Tuning a nanobody against a bacterial cupin

The target is a quercetin dioxygenase-like cupin family protein from Bacteroidota: MKQSKEFLLHKEIAVETVGNGVTRQIFGYNSQILLAKITFEKGSIGDVHQHPHVQTSYIESGKFEVMINNSKQILEKGDGFFVPGDTDHGVVCLEAGVIIDTFTPAREDFLK

The starting binder is a 112-residue nanobody, numbered sequentially along its chain: EVQLVESGGGLVQAGGSLRLSCVASGITISNDTMAWYRQPPGNERDWVATIYEDDGFSADSVKGRFTVSRDNAKNTLYLQMNSLEPEDTATYYCWDFDNAIWGQGTLVTVSS

Computed backbone of the complex, before any changes:
Amino acid sequence: MKQSKEFLLHKEIAVETVGNGVTRQIFGYNSQILLAKITFEKGSIGDVHQHPHVQTSYIESGKFEVMINNSKQILEKGDGFFVPGDTDHGVVCLEAGVIIDTFTPAREDFLK
Amino acid sequence: EVQLVESGGGLVQAGGSLRLSCVASGITISNDTMAWYRQPPGNERDWVATIYEDDGFSADSVKGRFTVSRDNAKNTLYLQMNSLEPEDTATYYCWDFDNAIWGQGTLVTVSS
Repeated sequence: MKQSKEFLLHKEIAVETVGNGVTRQIFGYNSQILLAKITFEKGSIGDVHQHPHVQTSYIESGKFEVMINNSKQILEKGDGFFVPGDTDHGVVCLEAGVIIDTFTPAREDFLK
Repeated sequence: EVQLVESGGGLVQAGGSLRLSCVASGITISNDTMAWYRQPPGNERDWVATIYEDDGFSADSVKGRFTVSRDNAKNTLYLQMNSLEPEDTATYYCWDFDNAIWGQGTLVTVSS
């Protein structure tokens, strides 16, 4: 697996359930970078976890409490957060919404 | 030292009710975001309900039937489960989002 198509139409991208109340669509990628769209129901949780990939994230819609290590912040539409490699992070969805996650290098575990 | 211990599980007939308890020790959960998850036999762990501050949220599959609450004086999280169905059969786990701690689980079996 080398890279995605150049143009990615949301209606053509598979929606994968990754937890109760949480779905994911994989958008553009190659070995160096991957962008994913994560959709959350109100009250759902992206469990606290870590990975070696550096992550930058953007709140497209909704409202979330985001935890990074020991710090918490409520973020809403238009806000973003940055997660260095190997750093604990998680989210609680306070209002149904969407987070856009970008990873470098690509999350190859998402692609199988 | 730090533990979440679930109890209140058991065998119940369809249509019945159970109240699960999650007692915290070594930490105080009154200001934490807490959740209930369940793992049906042979399946992945699924989100069931979340309490954020004083507000409870439930997954669509249990909305109206399950209610999450807590008693700060007893340092205890509750899940009130009404109108139980065989599909609710699972091991139920307590989760503290703020401390990233799972409980040991309590088994609920709903017979038809």

The site is mostly strand, with hydrophobic target residues I45, M67, I74, V92 and L94, glycines G43 and G90, and charged E65 and K72. Loops add N20, E41, K42, D47 and V48. From the binder, CDR1 offers T33, CDR2 offers T50, Y52 and F57, and CDR3 offers F97 and D98, while framework W47 lies against the target's N20, G43 and S44. Every structure and outcome here is computed, with no experiment behind it.

With T33A, Y52V and F97L, predicted binding comes out weaker than for the starting design. Originally T33 rests on the target's V92, Y52 on E65 and L94, and F97 on a patch including M67 and V92. The variant has no reliable pose. Shrinking all three may remove too much contact surface.

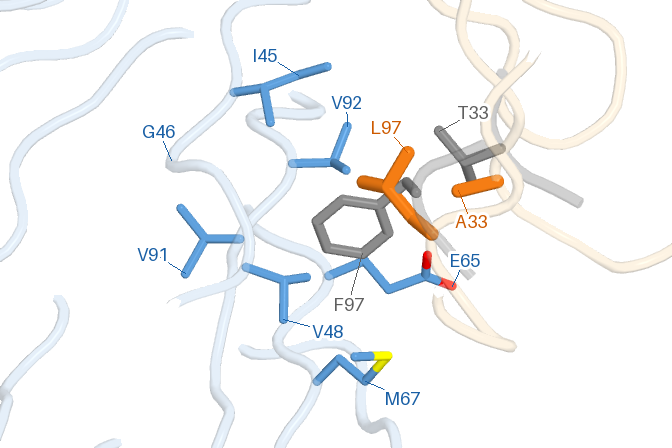
F97L and T33A near target M67 and V92, with old side chains gray, new ones orange and target residues blue. Only one of the repeated predictions is pictured each time, with dashes for its possible hydrogen bonds; the discussion ignores those that don't recur across predictions.

T33P, T50R and F97L also lower predicted binding. The binder's T50 normally hydrogen-bonds to the backbone of target G43, a close approach that may not suit a long arginine. Again no trustworthy pose emerges, and no single change can be blamed.

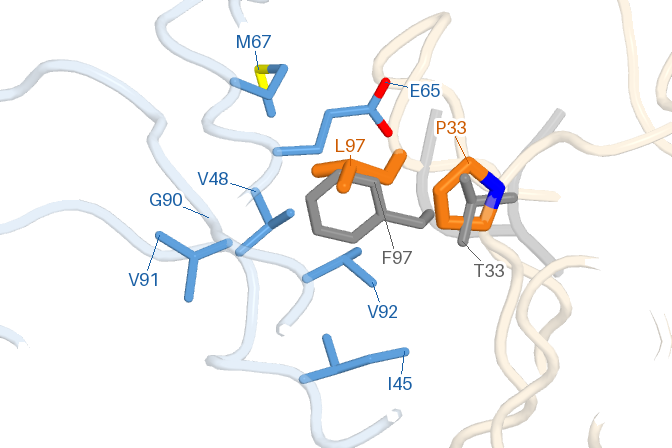
F97L and T33P near target M67, V91 and V92.

F57V moves predicted binding upward. Valine touches the target's K42 and G43 just as phenylalanine does. Elsewhere, binder D55 gains a salt bridge to K42, and F97 trades target I45 for E65, so the benefit may be indirect. This becomes the best design so far.

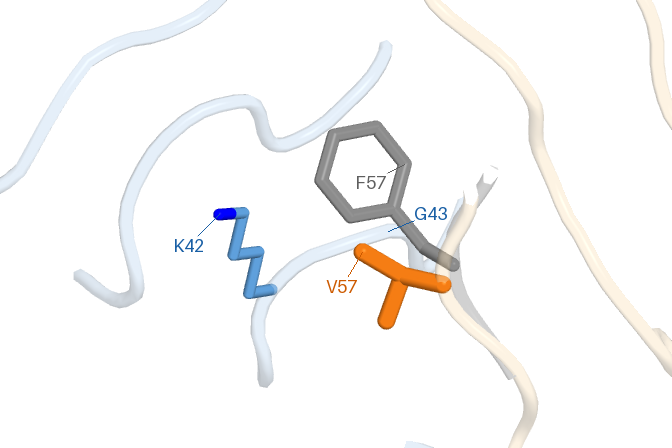
F57V beside target K42 and G43.

Add T33L, and the best design so far is predicted to remain much the better binder. Its threonine hydrogen-bonds to target E65 and touches V92. Leucine is larger and has no hydroxyl, and the model finds no convincing pose for it.

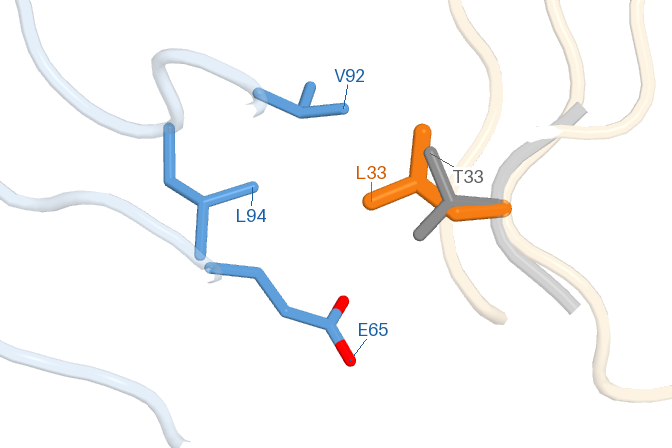
T33L among target E65, V92 and L94.

The A59S variant is predicted to bind more avidly than the best design so far. In CDR2, alanine only grazes the target's N20, whereas serine hydrogen-bonds to it. One added hydroxyl seems to turn a near miss into a useful contact, and the change is kept.

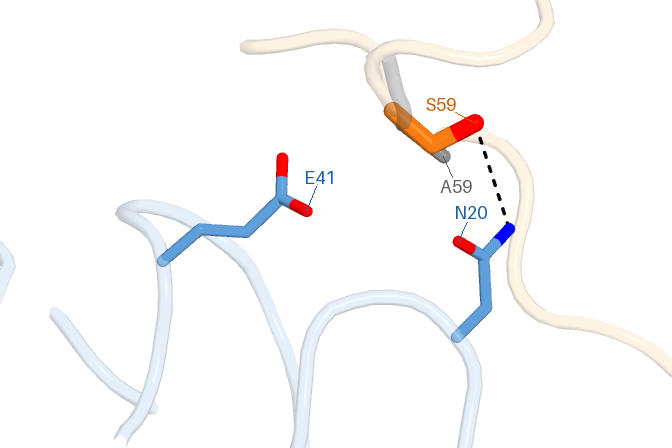
A59S beside target N20 and E41.

Y52W yields about the same predicted binding as the best design so far. Tyrosine lies on the target's I74 and L94, while tryptophan keeps L94 and exchanges I74 for K42 and G43. It looks like an even trade, and Y52 stays.

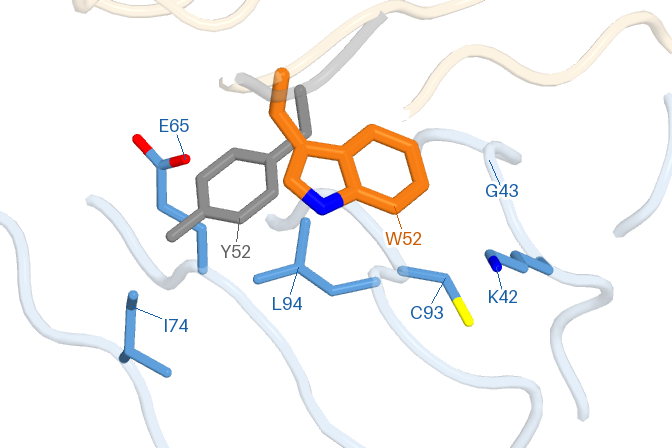
Y52W among target K42, G43, I74 and L94.

With N31Q, Y52V and F97M, predicted binding comes out far weaker. In CDR1, Q31 gains a backbone hydrogen bond to target K72, where asparagine has no steady contact. But V52 loses target I74, M97 loses E65 and G90, and the pose shifts, costing framework contacts. The two rings may help seat the binder, though their effects cannot be separated.

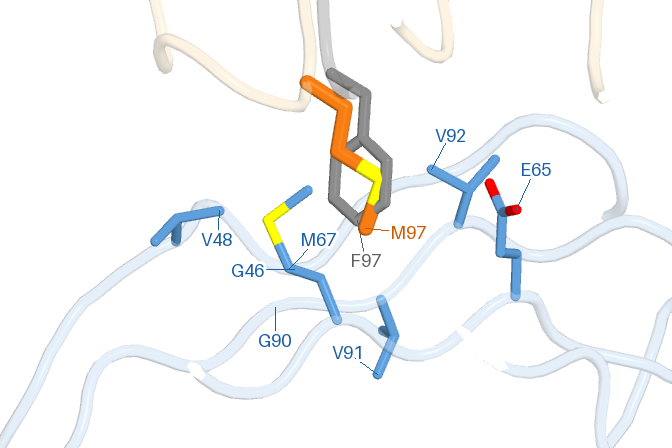
F97M near target M67, V91 and V92.

N31S, T33W and S59G bring a large drop in predicted binding. They remove the hydroxyls that bond to target E65 and N20, and put a bulky ring where threonine meets V92. With no dependable pose, there are no new contacts to inspect.

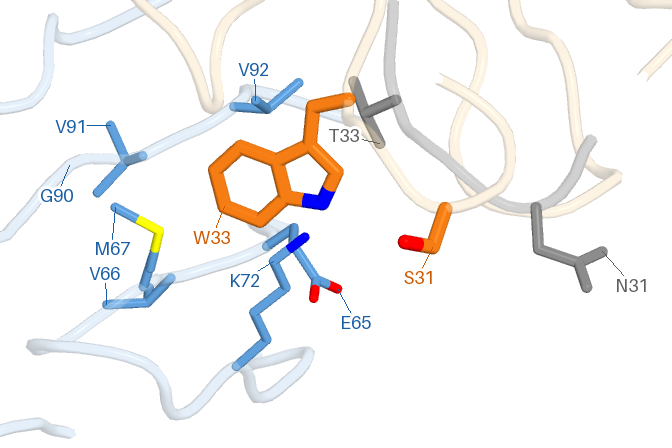
T33W and N31S near target E65, K72 and V92.

Together, Y52W, V57F and F97Y push predicted binding upward. W52 keeps the target's I74 and L94 and adds packing and a hydrogen bond with E65, while T33 loses its own bond to E65. The restored F57 covers G43 as well as K42. Y97 keeps M67 and V92, adds I45 and V48, and hydrogen-bonds to the backbone of G90 and V91. Tyrosine plausibly suits a greasy patch edged by exposed backbone, but the credit belongs to the trio, and all three are carried forward.

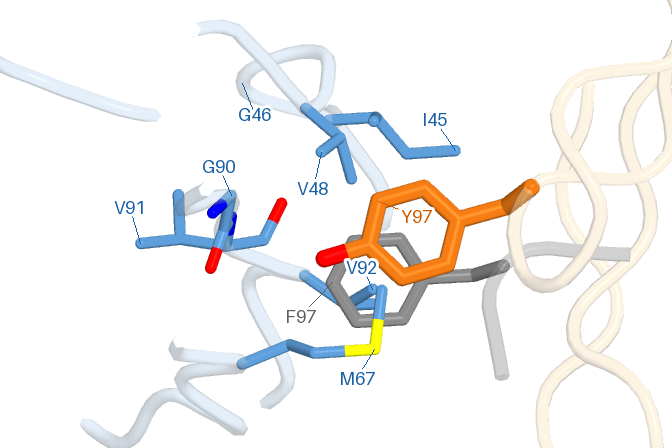
F97Y among target I45, V48, M67, G90, V91 and V92.

Make the change F57W, and the best design so far is expected to bind far better than the variant. Both phenylalanine and valine fit against target K42 and G43, but tryptophan gives no reliable pose. Its double ring may be too big here.

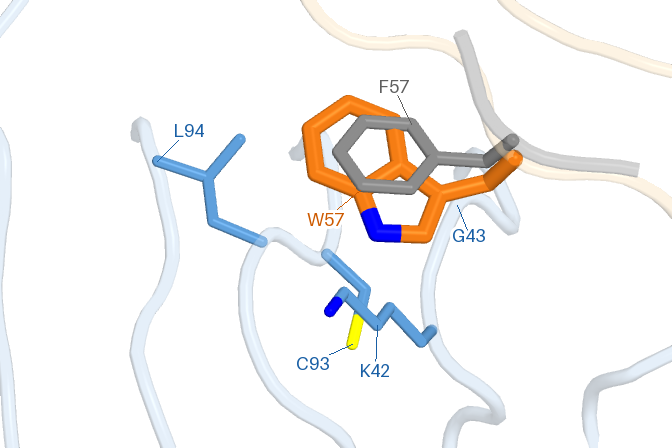
F57W near target K42 and G43, with the variant laid onto the earlier pose.

The variant with W52Y, S59A and Y97R is predicted to bind less avidly than the best design so far. Y52 still bonds to target E65 but loses I74, and A59 gives up the bond to N20. R97 gains a salt bridge with E65, yet loses tyrosine's backbone bonds and sits near the target's positive K72. The new charge pair apparently cannot cover the combined losses.

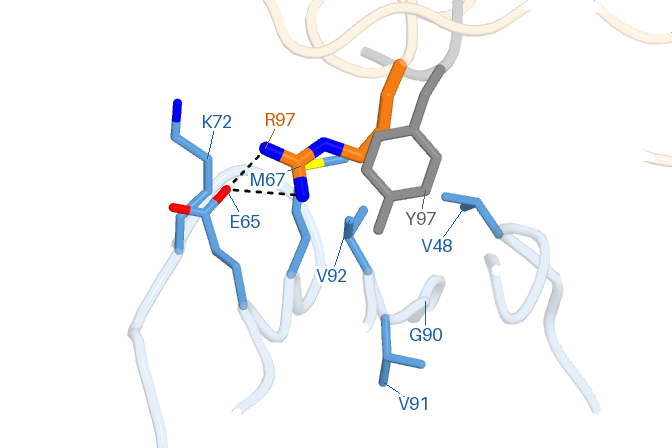
Y97R near target E65, M67 and K72.

T50I, W95K and D98W yield a much looser predicted binder. I50 touches target V92 but cannot make threonine's bond to G43. In CDR3, K95 finds no steady partner where tryptophan brushes target D47. W98 gives up the salt bridge to K72, spreads over M67 and V92, and bonds to E65. Broad new packing evidently does not guarantee a better design.

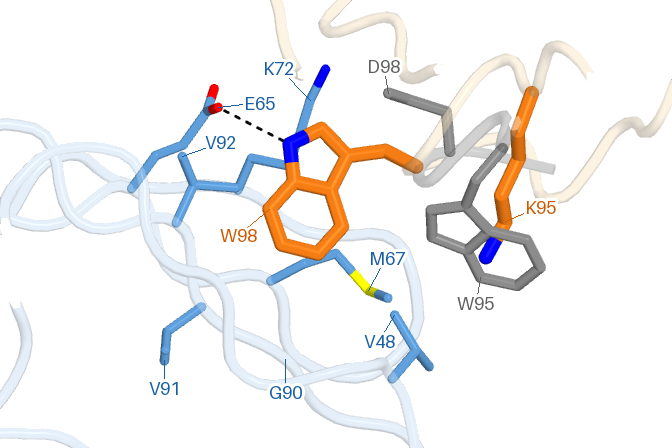
D98W and W95K, with target E65, M67, K72 and V92.

With T50L, F57Y and D98L, predicted binding comes out far weaker. The binder adopts a different pose, with Y57 leaving target K42 and G43 to hydrogen-bond with E65 and K72. L50 touches G43 and V92 without a hydrogen bond, and L98 has no steady contact. As in the previous variant, the polar anchors at 50 and 98 go together, which may explain both results.

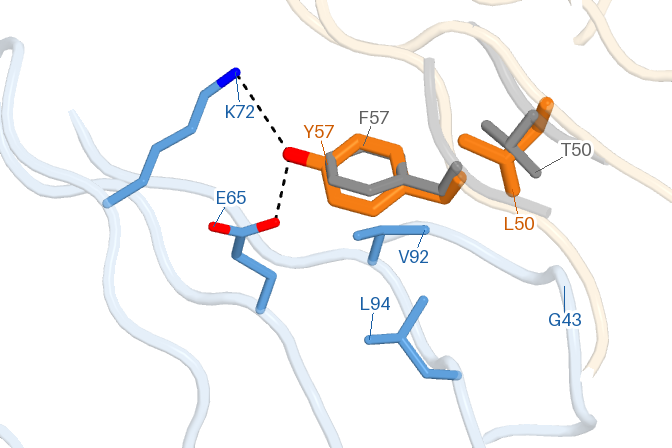
F57Y and T50L near target G43, E65 and K72, with the old binder laid onto the new pose.

S59G alone cuts predicted binding sharply. Serine's hydrogen bond to target N20 disappears, and glycine only skims E41. Together with A59S, this suggests that the hydroxyl matters, though glycine's flexibility may add to the cost.

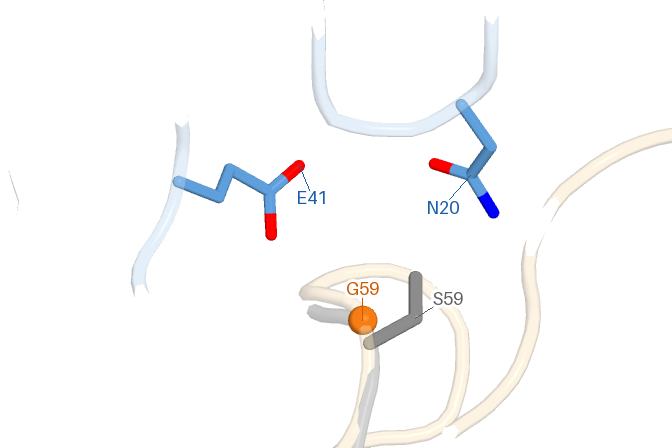
S59G beside target N20 and E41.

T33V sends predicted binding steeply downward. Valine has nearly threonine's shape, yet no credible pose results. In the best design so far, T33 only rests on target V92, so the contacts do not explain this sensitivity.

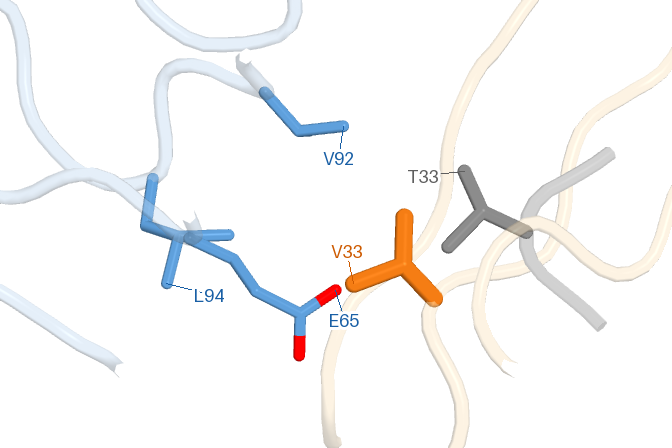
T33V among target E65, V92 and L94.

Introduce T50F, and the best design so far is predicted to stay far ahead. Threonine bonds to the backbone of target G43 and nestles against I45, while phenylalanine gives no settled pose. Every replacement tried here is larger, so crowding may matter alongside the lost hydroxyl.

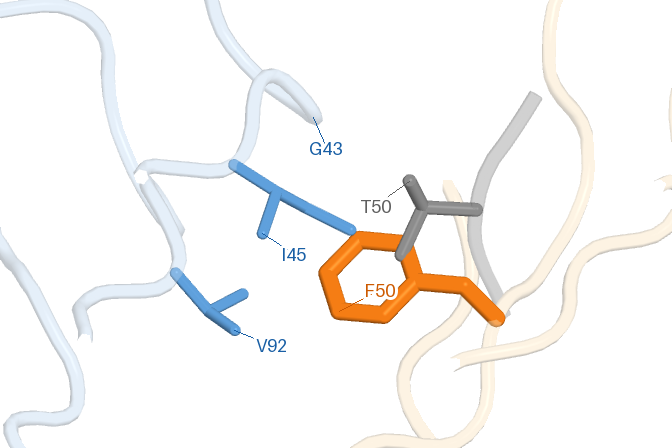
T50F among target G43, I45 and V92.

The overall best design carries Y52W, A59S and F97Y, with position 57 back at phenylalanine. It has a confidently modelled interface and is predicted to bind far better than the start: EVQLVESGGGLVQAGGSLRLSCVASGITISNDTMAWYRQPPGNERDWVATIWEDDGFSSDSVKGRFTVSRDNAKNTLYLQMNSLEPEDTATYYCWDYDNAIWGQGTLVTVSS

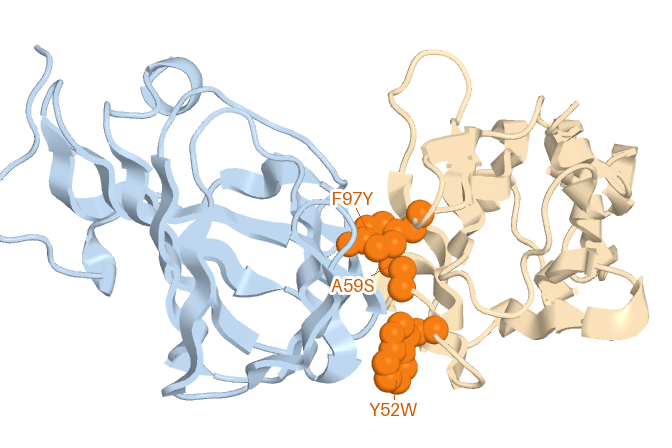
The final complex, target pale blue and binder pale orange, with side chains that differ from the start as orange spheres.

For this target, the predictions favor aromatic packing held in place by small polar side chains. On the binder, that means tyrosine at 97 over the target's M67 and V92, and tryptophan at 52 over E65, I74 and L94, a pair that helps in combination with F57 against K42 and G43. Framework W47 covers target N20, G43 and S44. Serine at 59 bonds to N20, threonine at 50 bonds to the G43 backbone, and threonine at 33 sits on V92. Aspartate at 98 pairs with K72, though it is never tested alone.

The predictions argue against replacing T33, even with valine, and against bulk at 50, tryptophan at 57 or losing the hydroxyl at 59. Variants that drop the ring at 97 or the charge at 98 also fare worse, always alongside other changes.